Minibinder edits against an archaeal TrmB N-terminal domain-containing protein

The binder covers a largely helical surface of an archaeal transcription regulator TrmB N-terminal domain-containing protein, where hydrophobic side chains lie among charged ones. It is a 63-residue minibinder with two helices joined by a loop. All structures and binding effects here are inferred by computation, not observed.

Target sequence: MKMNLINITGLEELNCENLLGCFYNLNDLDRKVYFLLTRSRSPLTNDDIAKALKKDKTAVYRSLQKLLTCGLISKTKKTYEKRPSYNYLYQAVDLRIVKKRLREDLERWYITAENLIENLDQFIEEGTL

Starting binder: MSLREIVEQLREVLRFYRENIMPIEEDDEDDEKAIRAMAEWHSRMQRVLQALEAFLEEAAAAQ

Predicted starting complex, target first:
């Protein structure tokens, strides 16, 4: 007898676009960019970050886009008095907000995991497998 | 790995949650530590679910 694979894969689908999935999939550069921004006293440009980390600007830009999609950082247009700027200033989202979002996601996972254990226990008690 | 062993791993992950995640309070000043604990829990859960998927796929293939 087999378990319902849709229930198992449903947990993976919930992971695709939420904060937990994004945070889990950060690579070493992504984490360095994020931690730099969490510790910075002021918002930073892509150039500022690349210089501070001694990394390629294109690689840092890709990390910034991933962090934006995850909702871990935000951006603001850098405004010059003389003309509009297309440069962005990046800053980390308030860690209290990130913590609250992660807790909300984890509570759903916890409840789902409790249900999964109950289902698996029943499956084992029925003597299948 | 047996299904019973996978279930025990799930129980251990839930115990980690109750011991390390549930006590985290909103006004805890060490937000970075809290976030790392939450990520650790998620990582452990992902690994156990991957083991469960592998078990179920192997069991289905053996039919």
């Amino acid at each position: 007898m087999k378990m319902n694979l849709i229930n198992i894969t449903g947990l993976e689908e919930l992971n695709c676009e939420n904060l937990l999935g994004c945070f889990y999939n950060l690579n070493d550069l992504d984490r360095k960019v994020y931690f730099l921004l969490t510790r910075s006293r002021s918002p930073l440009t892509n150039d500022d970050i690349a210089k501070a980390l001694k990394k390629d600007k294109t690689a840092v830009y890709r990390s910034l886009q991933k962090l934006l999609t995850c909702g871990l950082i935000s951006k603001t247009k850098k405004t010059y008095e003389k003309r509009p700027s297309y440069n962005y200033l990046y800053q980390a989202v308030d860690l209290r907000i990130v913590k609250k979002r992660l807790r909300e996601d984890l509570e759903r996972w916890y409840i789902t995991a409790e249900n999964l254990i109950e289902n698996l226990d029943q499956f084992i008690e029925e003597g299948t497998l | 790995m047996s299904l019973r062993e996978i279930v025990e791993q799930l129980r251990e992950v839930l115990r980690f949650y109750r011991e390390n995640i549930m006590p985290i309070e909103e006004d805890d000043e060490d937000d970075e530590k809290a976030i790392r604990a939450m990520a650790e829990w998620h990582s452990r859960m992902q690994r156990v679910l991957q083991a469960l998927e592998a078990f179920l796929e192997e069991a289905a293939a053996a039919q």

Each step edits the binder and is compared with the working design, the best so far.

Step 1. With p.Met22Arg, in the loop, predicted affinity rises. Methionine rests against the target's Tyr110; arginine keeps that contact and adds a salt bridge to the target's Glu107, which also gains a hydrogen bond from binder Tyr17. A long, positive side chain seems to suit this pairing of ring and acid. The edit enters the working design.

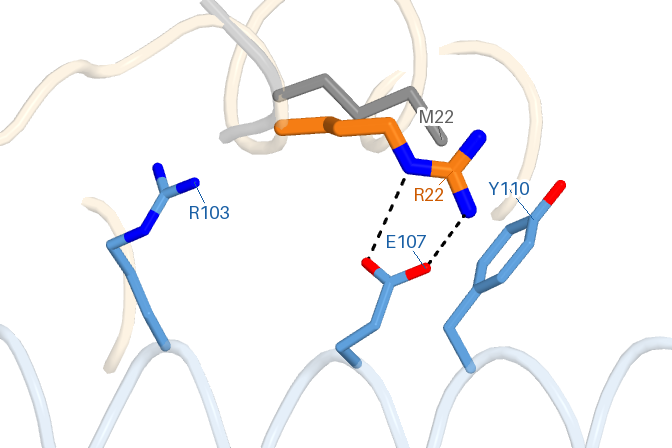
The p.Met22Arg edit near target Arg103, Glu107 and Tyr110, with the old side chain gray, the new one orange and target residues blue. These views use one predicted model apiece and draw its polar contacts as dashes; the discussion ignores those that don't recur across predictions.

Step 2. The second-helix edit p.Leu52Arg is disfavored by the calculation. Leucine packs against the target's Leu116 and Leu120, whereas arginine only grazes its Glu12, and the binder shifts. Charge probably fits this hydrophobic patch poorly. Leu52 stays.

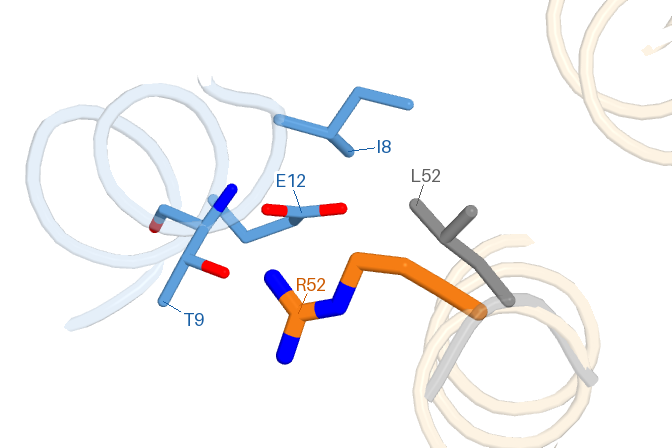
The p.Leu52Arg edit near target Ile8, Thr9 and Glu12, with the old binder laid onto the new pose.

Step 3. After p.Arg18Glu, in the first helix, predicted binding is essentially unchanged. Both side chains pack against and hydrogen-bond to the target's Tyr110, though glutamate sits near the like charge of its Glu114. Keeping the tyrosine contact may matter more than the sign of the charge. The working design retains Arg18.

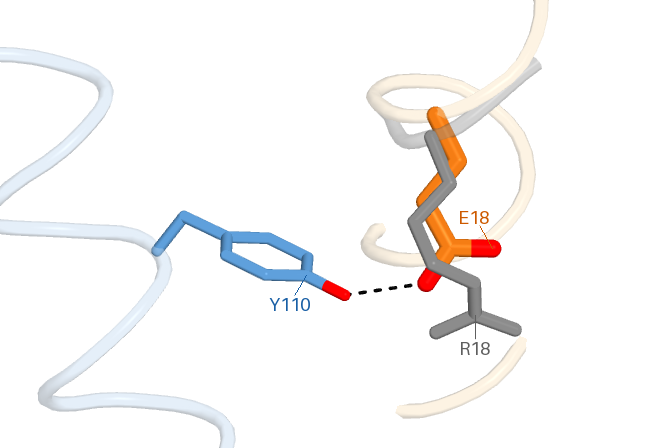
The p.Arg18Glu edit beside target Tyr110.

Step 4. With p.Leu14Tyr, in the first helix, predicted affinity falls sharply. Leucine nestles among the target's Tyr110, Ala113, Glu114 and Ile117. The variant cannot be placed reliably, so crowding by the larger ring is only a possible explanation. The edit is dropped.

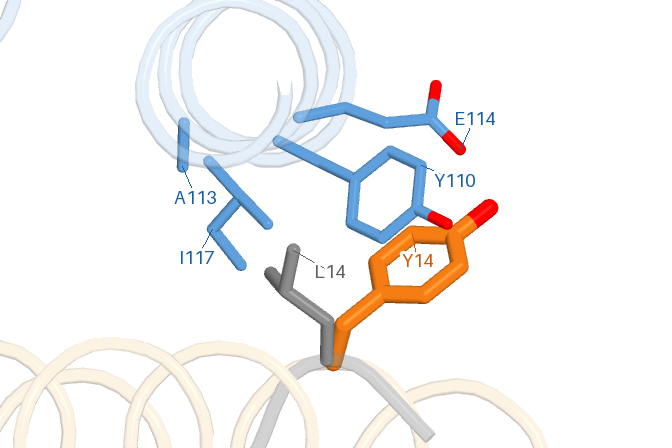
The p.Leu14Tyr variant laid onto the earlier pose, with target Tyr110, Ala113, Glu114 and Ile117.

Step 5. At the same position, p.Leu14Arg reduces predicted binding. Arginine still meets the target's Tyr110 and Ile117 but loses Ala113 and Glu114, although binder Arg18 gains a salt bridge to the latter. A compact, nonpolar side chain apparently fills the site better, and leucine remains.

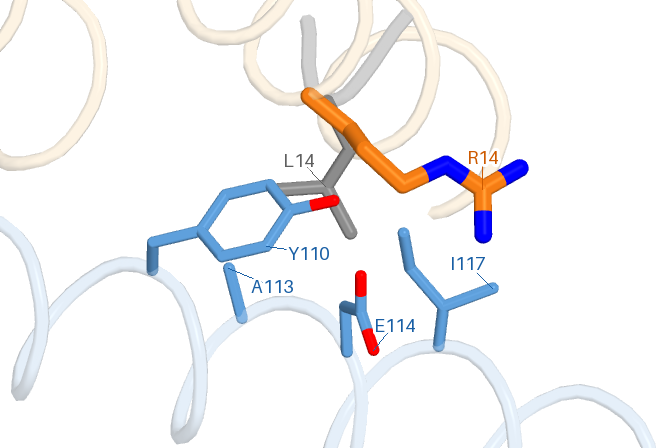
The p.Leu14Arg edit among target Tyr110, Ala113, Glu114 and Ile117.

Step 6. Together, p.Arg11Met, p.Ile35Leu and p.Gln46Asn are strongly disfavored by the calculation. In the first helix, Met11 keeps the target's Ile117 but cannot form the salt bridge to Asp121. In the second, Leu35 loses the target's Val98 and Leu102, and the shorter Asn46 no longer reaches its Tyr24. Any of these losses could contribute, and no edit is kept.

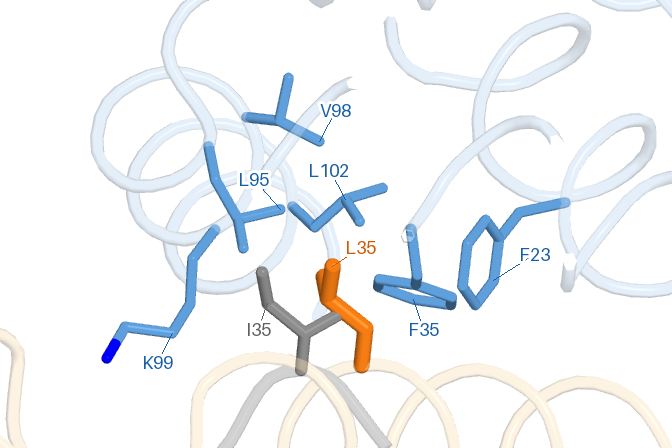
The p.Ile35Leu edit with target Phe23, Leu95, Val98, Lys99 and Leu102.

Step 7. Combining p.Arg11Lys, p.Glu32Ala and p.Ser43Gln improves predicted binding. Lys11 preserves the salt bridge to the target's Asp121 while losing Ile117. In the second helix, Ala32 gives up packing on the target's Phe35 and a salt bridge to Arg39, and Gln43 brushes its Arg31 where serine brushed Tyr24. The contacts do not explain the gain, and no edit can be credited alone. All three join the working design.

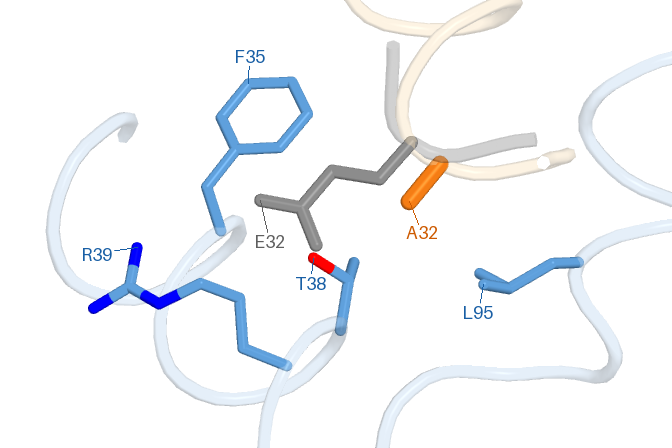
The p.Glu32Ala edit near target Phe35, Thr38, Arg39 and Leu95.

Step 8. Predicted affinity falls with p.Glu25Lys, p.Glu26Asp and p.Ala32Leu. Both loop positions keep their backbone hydrogen bonds to the target's Lys99. Asp26 gains a salt bridge to the target's Arg103, but Lys25 brings a like charge near it. Leu32 packs against the target's Phe23, Phe35 and Leu95, more fully than alanine. Repulsion may offset these gains, though the cause is not isolated. The set is discarded.

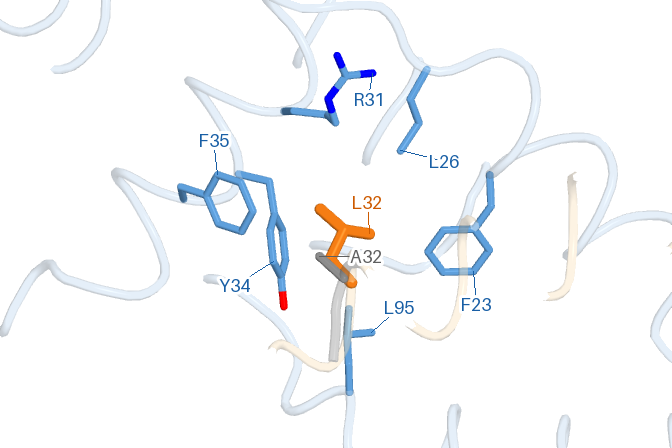
The p.Ala32Leu edit near target Phe23, Phe35 and Leu95, with the old binder laid onto the new pose.

Step 9. The calculation disfavors p.Leu14Asn. Asparagine keeps leucine's contacts with the target's Tyr110 and Ile117 and hydrogen-bonds to the Tyr110 backbone and to Glu114. These bonds may not repay the cost of burying a polar amide, consistent with the earlier preference for leucine, which stays.

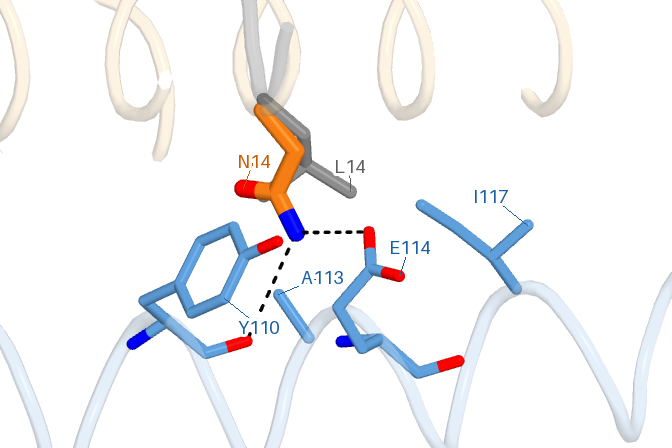
The p.Leu14Asn edit among target Tyr110, Ala113, Glu114 and Ile117.

Step 10. With p.Glu26Arg, p.Ala34Leu and p.Gln46Phe, predicted binding is greatly reduced. Position 26 loses its backbone hydrogen bond to the target's Lys99, position 34 its packing on that lysine, and position 46 its packing on the target's Tyr24 and Trp109. The binder shifts, perhaps because the bulkier side chains do not fit the earlier arrangement. None is carried forward.

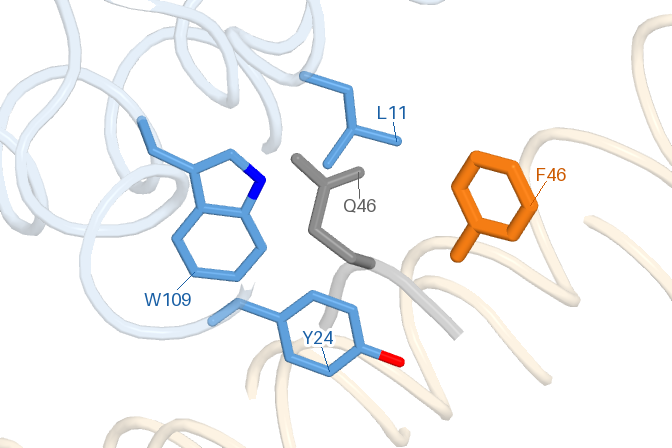
The p.Gln46Phe edit near target Leu11, Tyr24 and Trp109.

Step 11. The edits p.Arg18Tyr, p.Ile35Asp and p.Gln43Thr lower predicted affinity steeply. Beforehand, Arg18 engages the target's Tyr110 and Glu114, Ile35 sits among its Phe23, Phe35, Leu95, Val98 and Lys99, and Gln43 skims its Arg31. No dependable pose emerges afterward. Placing aspartate in a mostly hydrophobic cluster is a plausible cause, but is not tested alone. The working design stands.

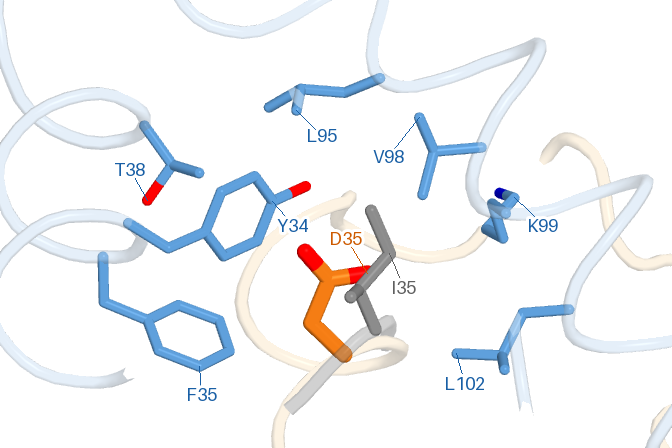
The p.Ile35Asp edit laid onto the earlier pose, with target Phe35, Leu95, Val98 and Lys99.

Step 12. In the first helix, p.Val7Phe is heavily disfavored by the calculation. Phenylalanine keeps valine's contacts with the target's Leu120 and Ile124 and adds Asp121, while distant binder Ile35 loses the target's Phe23. The ring may be too large for the helices to seat well. Val7 is retained.

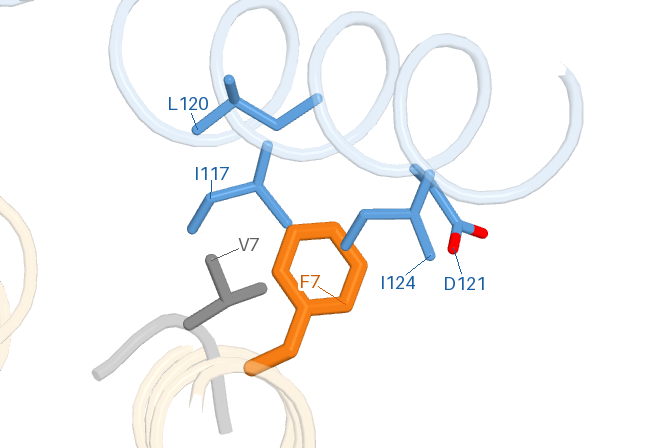
The p.Val7Phe edit near target Ile117, Leu120, Asp121 and Ile124.

Step 13. Predicted binding is reduced by p.Met38Ile, in the second helix. Methionine lies across the target's Lys99, Leu102, Arg103 and Leu106; isoleucine meets only its Leu20, in a shifted pose. The shorter, branched side chain probably lacks the necessary reach and flexibility. Met38 stays.

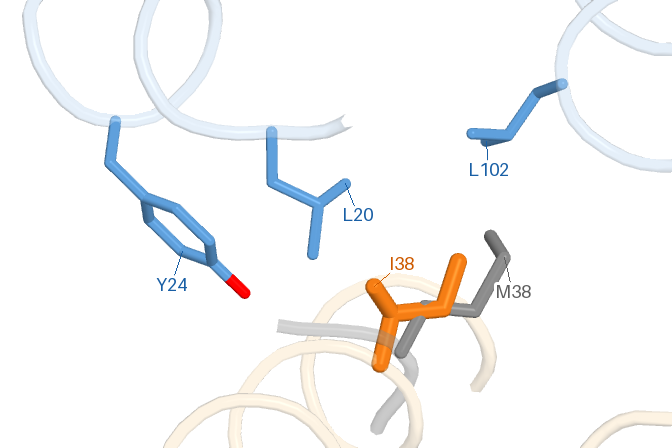
The p.Met38Ile edit near target Leu20, Tyr24 and Leu102, with the old binder laid onto the new pose.

Step 14. With p.Arg36Tyr, p.Leu49Arg and p.Gln63Asn, predicted affinity falls a long way. In the second helix, Tyr36 escapes the like charge of the target's Arg39 but loses its Phe35, and Arg49 trades the target's Trp109 for Leu11. Terminal position 63 has no lasting contact either way. The binder moves, possibly through lost packing on the aromatic rings. The edits are not kept.

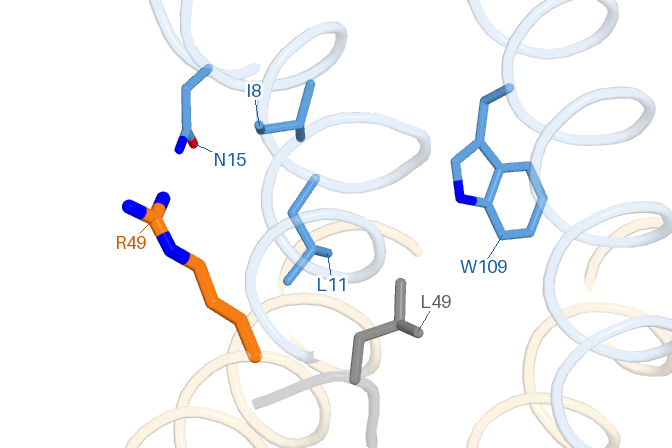
The p.Leu49Arg edit near target Ile8, Leu11, Asn15 and Trp109.

Step 15. The second-helix edit p.His42Ile is favored by the calculation. Isoleucine keeps histidine's contacts with the target's Leu20, Tyr24, Leu106 and Trp109 and adds Phe23. A nonpolar side chain likely suits this hydrophobic pocket better than a polar ring. The edit passes into the working design.

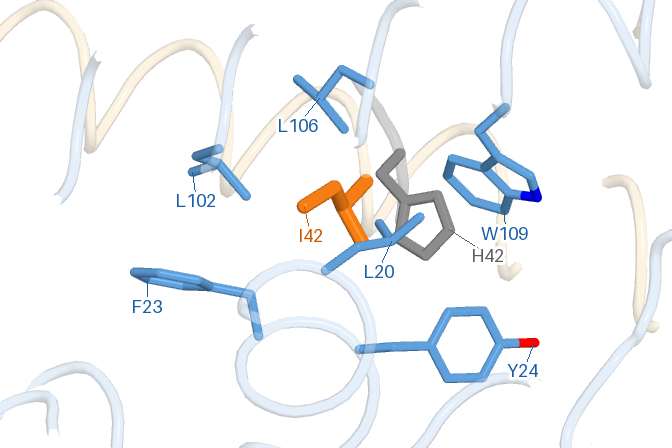
The p.His42Ile edit among target Leu20, Phe23, Tyr24, Leu106 and Trp109.

Step 16. After p.Glu26Trp, in the loop, predicted binding is much reduced. Tryptophan keeps the backbone hydrogen bond to the target's Lys99 and adds packing on Lys99, Leu102 and Arg103, but binder Glu25 loses its own backbone bond to that lysine. The bulky ring may disturb the loop, and it removes an acid from beside basic target residues. Glu26 remains.

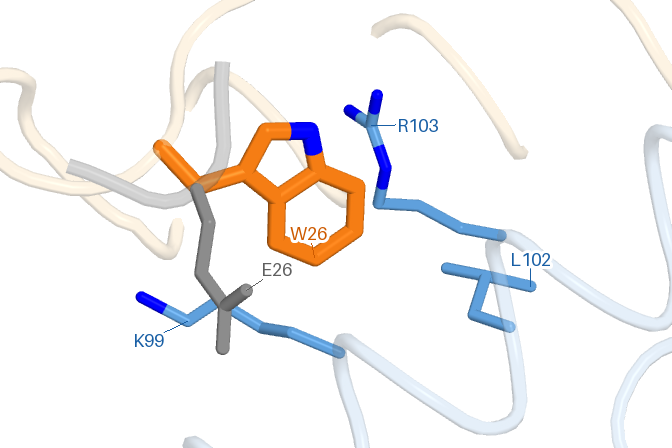
The p.Glu26Trp edit near target Lys99, Leu102 and Arg103, with the old binder laid onto the new pose.

The best design is the one from step 15, carrying p.Arg11Lys, p.Met22Arg, p.Glu32Ala, p.His42Ile and p.Ser43Gln. Its predicted binding is far better than the starting binder's, and its interface is modelled with confidence.

Final binder: MSLREIVEQLKEVLRFYRENIRPIEEDDEDDAKAIRAMAEWIQRMQRVLQALEAFLEEAAAAQ

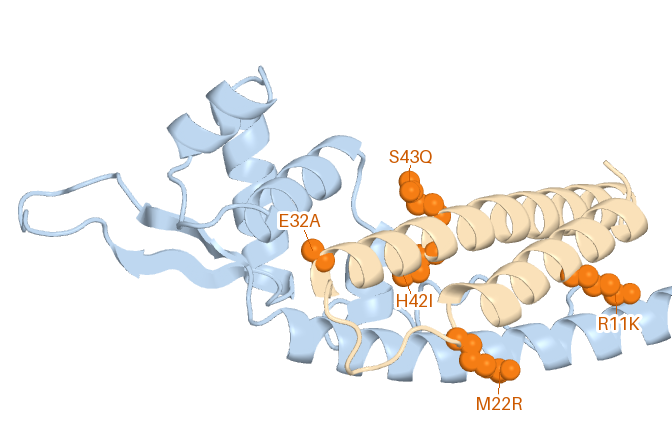
The final complex, with the target pale blue, the binder pale orange and side chains that differ from the start as orange spheres.

The predictions favor closely fitting, nonpolar side chains along both binder helices: Val7 and Leu52 against the target's Leu120, Leu14 between its Tyr110 and Ile117, flexible Met38 across its Leu102 and Leu106, and Ile42 in the pocket around its Tyr24 and Trp109. Binder Ile35 by the target's Leu95 and Leu49 on its Trp109 fit this pattern, though they change only alongside other edits.

Among polar contacts, the predictions favor binder Arg22 pairing with the target's Glu107 and, less certainly, a positive residue at position 11 facing its Asp121 and an acidic loop whose backbone holds its Lys99. Binder position 18 tolerates arginine or glutamate. They disfavor aromatic rings at binder positions 7, 14 and 26, polar or charged residues at 14, arginine at 52 and isoleucine at 38, even where the replacement makes new contacts.